Biochemist: What is the target?

Structural biologist: A DUF3846 domain-containing protein from Eubacteriales, possibly just one domain of it.

Biochemist: The binder is a 75-residue miniprotein, and these are the sequences.

Target: MKEMIRCLVCRPEKVTFGMKEFLIWERDLDEKLMCRTIPYDTMVLAYPEAYDEKTGDMTAPEIQEITGSMKGNLIIWDRQRTMFRVELFDYEENVGSIFMRLADQIPFAFLGSTPWMQIQDDQDFAEMLRMISLYKNLNPQCYD

Starting binder: MSSRELSEEELEEFLESLSEETREEVEKEVDDFLSEDPSFPSKLKVKIKDGDKSYKLYVGYFPPGGILFLLREVQ

Where is the site?

Structural biologist: Mainly on a target helix bearing Asp124, Glu127, Arg130, Met131, Leu134 and Tyr135, and the loops before it, including Phe110 and Gln120. Residues numbered above 100 are always the target's, and every swap is in the binder. All structures and outcomes here are computed predictions of the interface, not laboratory measurements.

Biochemist: What happens with tyrosine 58 to threonine?

Structural biologist: It is predicted to be damaging. From the binder's second strand, Tyr58 hydrogen-bonds to Asp124 and rests against Glu127 and Met131. The mutant has no reliable pose, but threonine is probably too short to do the same.

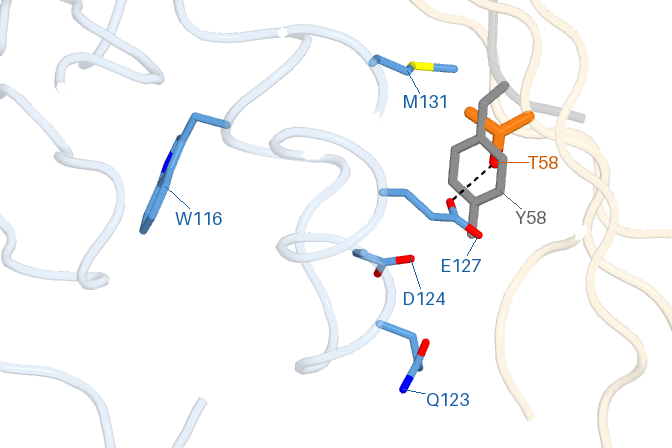
Tyrosine 58 to threonine near target Asp124, Glu127 and Met131, with the old side chain gray, the new one orange and target residues blue. Each close-up shows one of several predicted models, with close polar atoms joined by dashes; the text counts only contacts that most of the models share.

Biochemist: And lysine 43 to arginine?

Structural biologist: That is predicted to be tolerated, with no real gain. Lys43, on the first strand, lies against Phe110 and Met128. Arginine keeps a long, positively charged side chain, though its placement is uncertain.

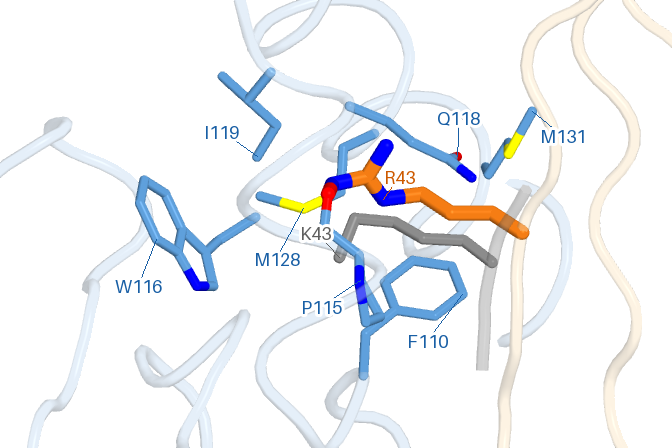
Lysine 43 to arginine, with target Phe110, Pro115 and Met128.

Biochemist: What about tyrosine 58 to phenylalanine?

Structural biologist: The swap is predicted to be damaging. No dependable pose emerges, but the ring remains and only the hydroxyl goes, suggesting that the hydrogen bond to Asp124 matters.

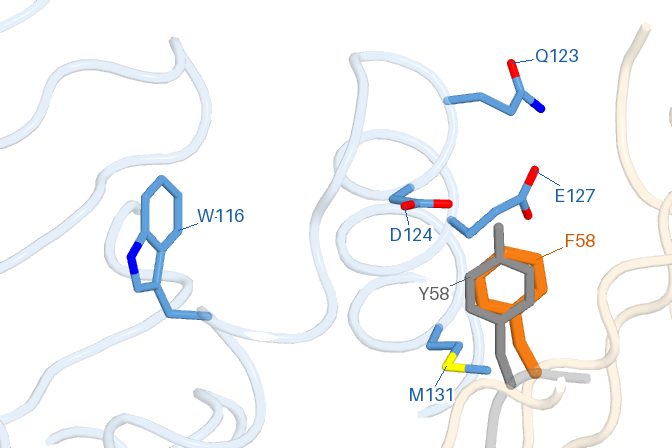
Tyrosine 58 to phenylalanine, with target Asp124, Glu127 and Met131.

Biochemist: Leucine 70 to glutamate?

Structural biologist: This mutant is predicted to be damaging. Leu70, on the third strand, sits against Met131. The new arrangement is unresolved, but a carboxylate likely suits that greasy neighbor poorly.

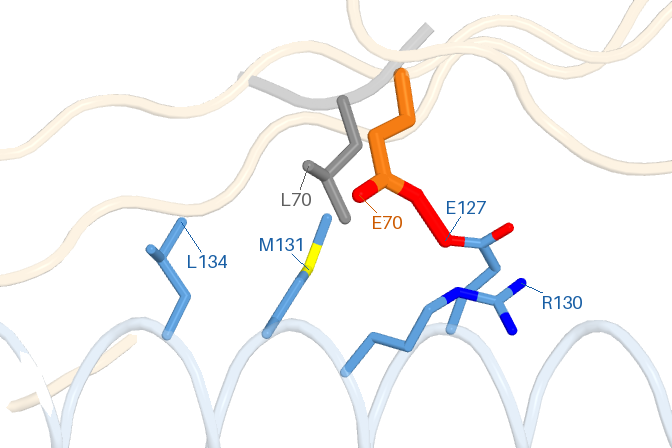
Leucine 70 to glutamate, with target Glu127, Arg130 and Met131.

Biochemist: How does serine 3 to glutamate fare?

Structural biologist: It is predicted to be damaging. Ser3, in a loop, hydrogen-bonds to Glu127 and Arg130. The mutant cannot be placed with confidence; glutamate may be too long for that arrangement and could repel Glu127.

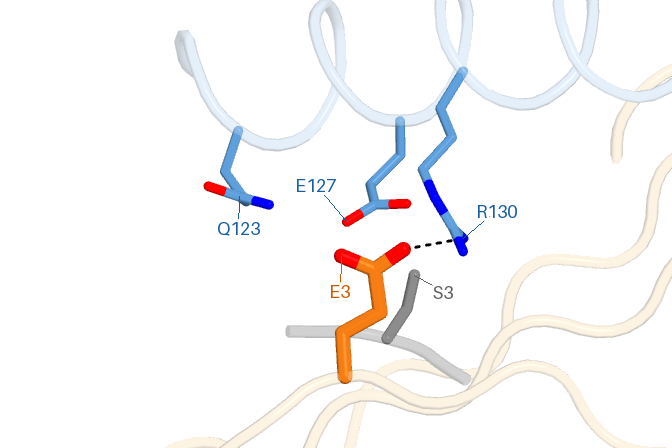
Serine 3 to glutamate, with target Glu127 and Arg130.

Biochemist: Take proline 63 to glutamate together with leucine 70 to arginine.

Structural biologist: The pair is predicted to be damaging. The binder's Pro63, in a loop, only grazes Tyr135, while Leu70 contacts Met131. Another charge at 70 is a plausible cause, but the pose is uncertain and either swap could be responsible.

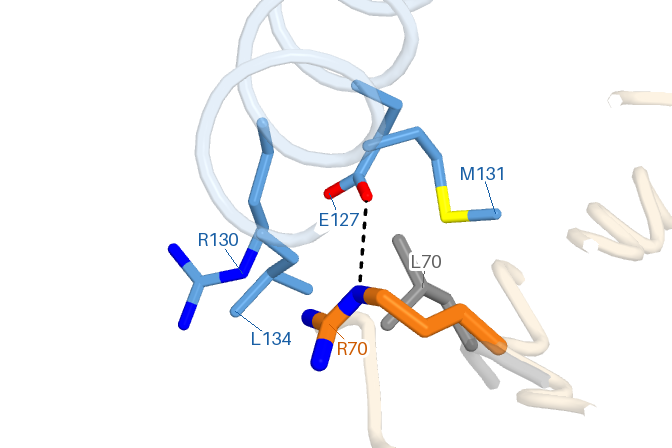
Leucine 70 to arginine, with target Glu127, Arg130 and Met131.

Biochemist: And glycine 60 to valine with arginine 72 to tyrosine?

Structural biologist: Together they are predicted to be damaging. Gly60, on the second strand, brushes Met131, and Arg72, on the third, leans on Gln123. Valine might crowd the interface, but there is no trustworthy pose, and the two effects cannot be separated.

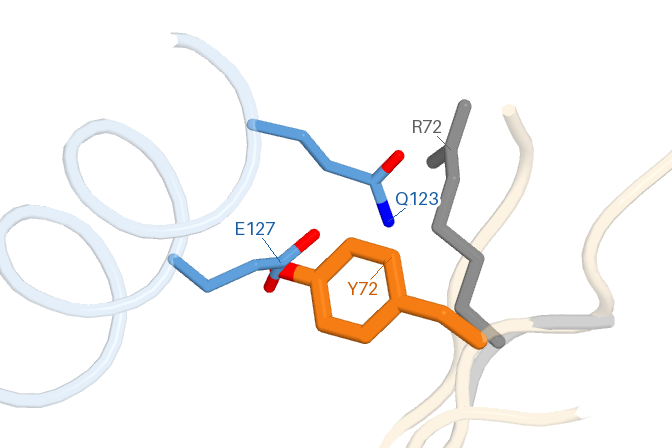
Arginine 72 to tyrosine, laid onto the earlier design's pose, with target Gln123 and Glu127.

Biochemist: What does valine 74 to methionine do?

Structural biologist: It is predicted to be neutral. Neither side chain makes lasting contact with the target from this loop, and the starting binder remains the best design so far.

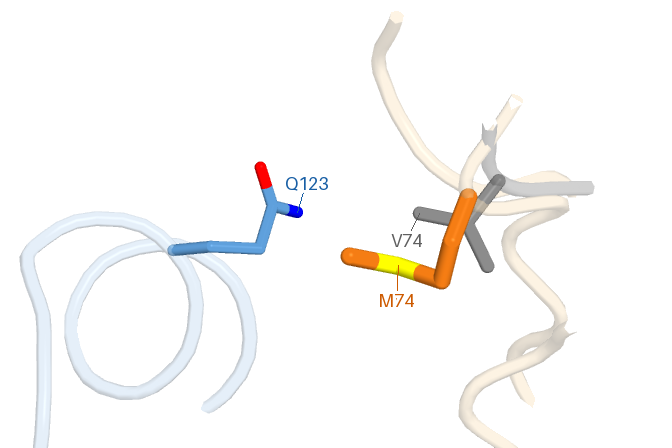
Valine 74 to methionine, with target Gln123.

Biochemist: Valine 59 to isoleucine?

Structural biologist: That is predicted to be advantageous, and gives the new best design so far. Both side chains only skim Met131 from the second strand, so direct contact doesn't explain it. Elsewhere, the binder's Lys45 gains hydrogen bonds to Gln118 and Gln120, and its Lys47 bonds to Gln120, while Pro41 loses its backbone bond to Leu111. Perhaps the larger side chain shifts how the sheet sits.

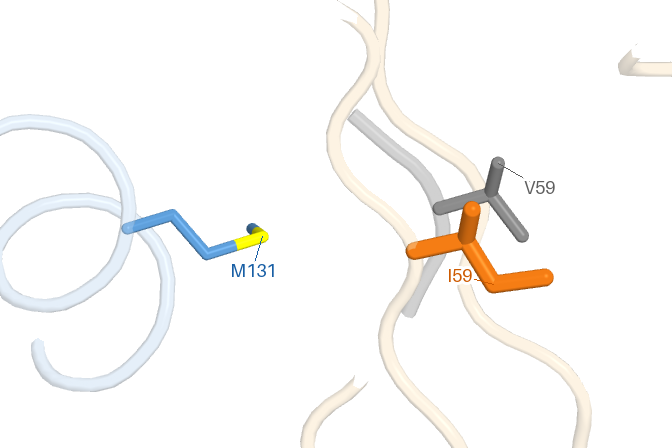
Valine 59 to isoleucine, with target Met131.

Biochemist: On that background, methionine 1 to asparagine with serine 3 to aspartate?

Structural biologist: The combination is predicted to be severely damaging. Met1 hardly reaches Gln123, whereas Ser3 bonds to Glu127 and Arg130 through both side chain and backbone. An acid beside Glu127 is again suspect, though the pose is unresolved and the swap at 1 may contribute.

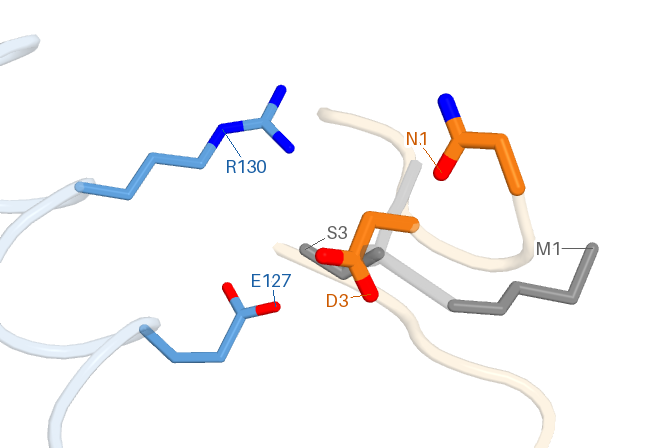
Serine 3 to aspartate and methionine 1 to asparagine, with target Glu127 and Arg130.

Biochemist: What about serine 3 to histidine with lysine 47 to asparagine?

Structural biologist: These too are predicted to be severely damaging, and no clear pose results. Histidine may be too bulky for serine's place, and asparagine too short to reach Gln120 from the first strand as Lys47 does. Either could account for it.

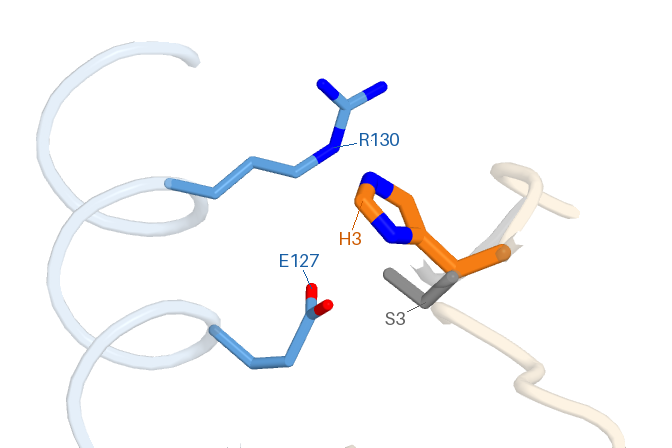
Serine 3 to histidine, with target Glu127 and Arg130.

Biochemist: Leucine 70 to alanine?

Structural biologist: It is predicted to be damaging. In the best design so far, Leu70 nestles against Glu127, Arg130 and Met131. The mutant's pose is uncertain, but a methyl group presumably cannot fill that space.

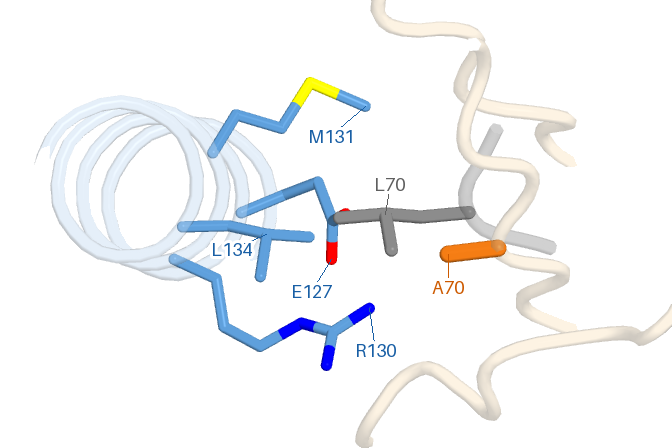
Leucine 70 to alanine, with target Glu127, Arg130 and Met131.

Biochemist: And tyrosine 58 to lysine?

Structural biologist: That swap is predicted to be severely damaging. Lysine could in principle pair with Asp124 or Glu127, yet no convincing pose appears. Taken with threonine and phenylalanine, this suggests the position needs both ring and hydroxyl.

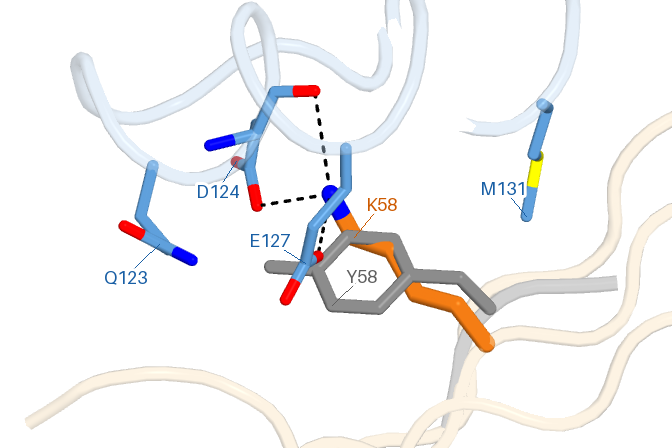
Tyrosine 58 to lysine, with target Asp124, Glu127 and Met131.

Biochemist: How about lysine 43 to leucine?

Structural biologist: This one is predicted to be advantageous, and is carried forward. By now Lys43 lies among Phe110, Pro115, Ile119, Met128 and Met131, with hydrogen bonds to Pro115 and Gln118. Leucine gives up those bonds and Ile119 but keeps the other packing. This largely nonpolar patch probably prefers an uncharged side chain, which would also fit arginine bringing no gain.

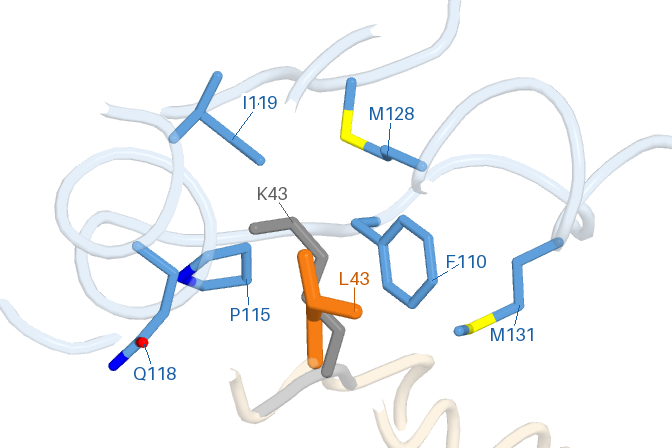
Lysine 43 to leucine, with target Phe110, Pro115, Met128 and Met131.

Biochemist: With Leu43 in place, what does leucine 70 to alanine do?

Structural biologist: It is again predicted to be damaging. Alanine keeps Glu127 but no longer reaches Arg130 or Met131. The binder's Pro63 gains a backbone hydrogen bond to Tyr135, but Ser3 loses its backbone bond to Arg130, Leu43 leaves Met131, and Leu68 leaves Tyr135. Leucine's bulk seems to steady the wider interface, so it stays.

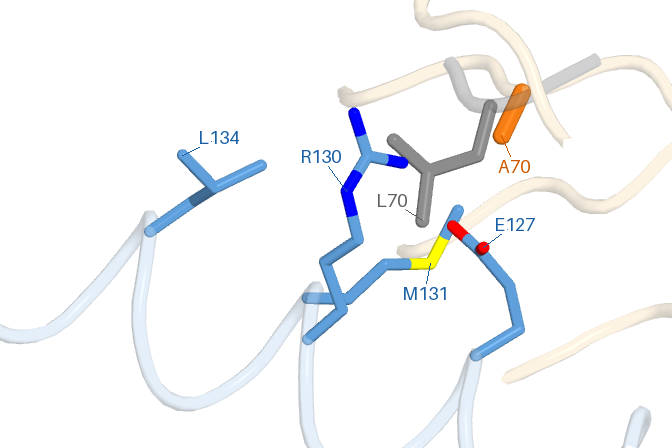
Leucine 70 to alanine, with target Glu127, Arg130, Met131 and Leu134.

Biochemist: Proline 41 to serine with glycine 66 to isoleucine?

Structural biologist: The pair is predicted to be advantageous, and both join the best design so far. Pro41, in a loop, rests on Ala109 and Phe110. Serine keeps Phe110, hydrogen-bonds to the backbone of Pro107, and pairs backbone to backbone with Leu111. On the third strand, Ile66 lies against Tyr135, which glycine scarcely reached. The binder's Glu5 also meets Leu134 and its Phe62 meets Phe108, though Leu43 loses Met131. Either the added polar bonds or the nonpolar cover could help; neither swap is tested alone.

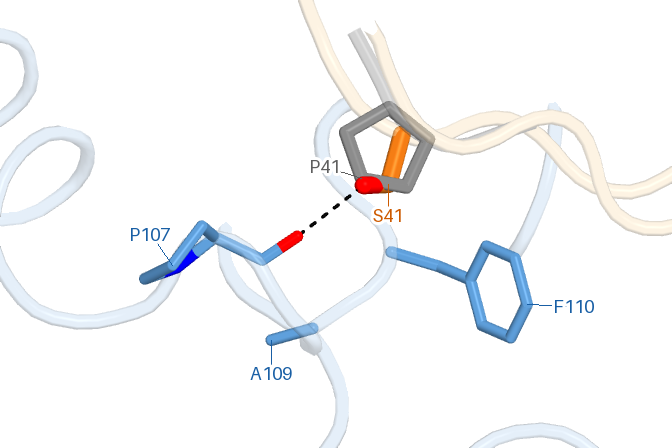
Proline 41 to serine, with target Pro107, Ala109 and Phe110.

Biochemist: Serine 19 to aspartate?

Structural biologist: It is predicted to be neutral, and is not kept. This loop position has no consistent target contact before or after.

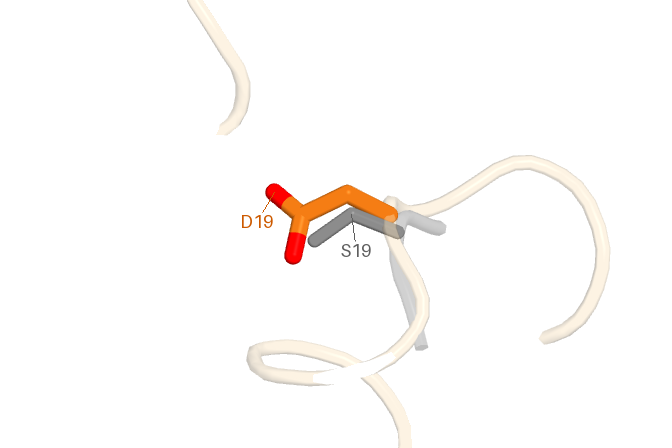
Serine 19 to aspartate, with no target residue close enough to be drawn.

Biochemist: And arginine 72 to threonine?

Structural biologist: The swap is predicted to be tolerated, without improving anything, so arginine stays. Threonine only just reaches Gln123, where Arg72 packs, suggesting that this contact contributes little.

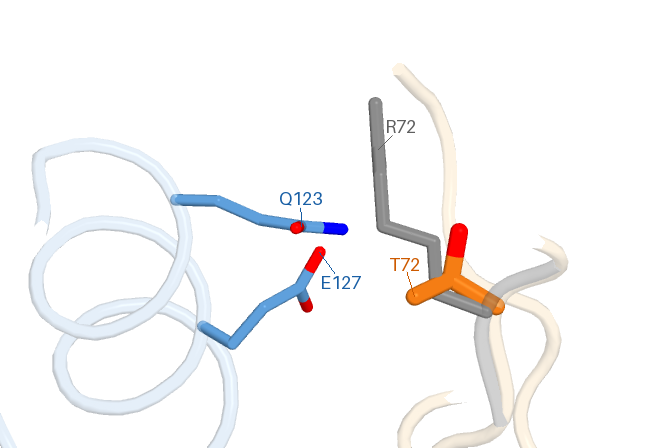
Arginine 72 to threonine, with target Gln123 and Glu127.

Biochemist: Which design is best overall?

Structural biologist: The one with Ser41, Leu43, Ile59 and Ile66. It is predicted to be far better than the start, with a confidently modelled interface.

Final binder: MSSRELSEEELEEFLESLSEETREEVEKEVDDFLSEDPSFSSLLKVKIKDGDKSYKLYIGYFPPGIILFLLREVQ

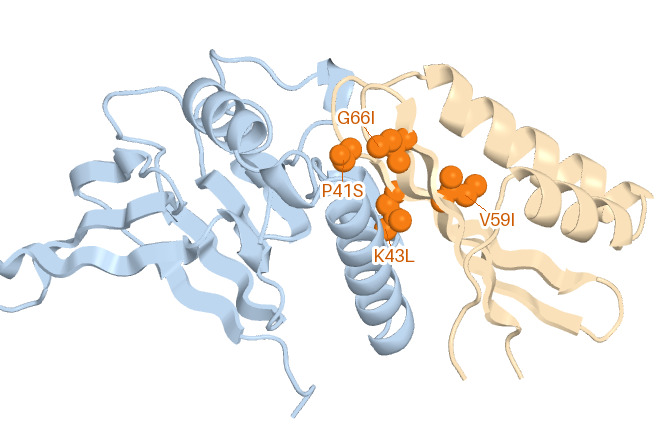
The final complex, with the target pale blue, the binder pale orange and side chains that differ from the start as orange spheres.

Biochemist: So what does this target want from a binder?

Structural biologist: The predictions favor nonpolar packing edged by hydrogen bonds. On the binder, that means Leu43 against Phe110 and Met128, Leu70 against Met131, and Phe62, Ile66 and Leu68 around Tyr135. Tyr58 offers a ring and a hydroxyl to Asp124, and the small Ser3 bonds to Glu127 and Arg130. Ile59 seems to help indirectly, while Ser41 and Ile66 are supported only as a pair.

In the model, the binder's Lys45 and Lys56 also form salt bridges with Asp124, Lys47 bonds to Gln120, and Phe40 packs against the target's Ile63 and Leu111, though none is tested alone. Positions 19, 72 and 74 appear to have some latitude. The predictions argue against replacing Tyr58, shrinking or charging Leu70, and putting an acidic or bulky side chain at position 3.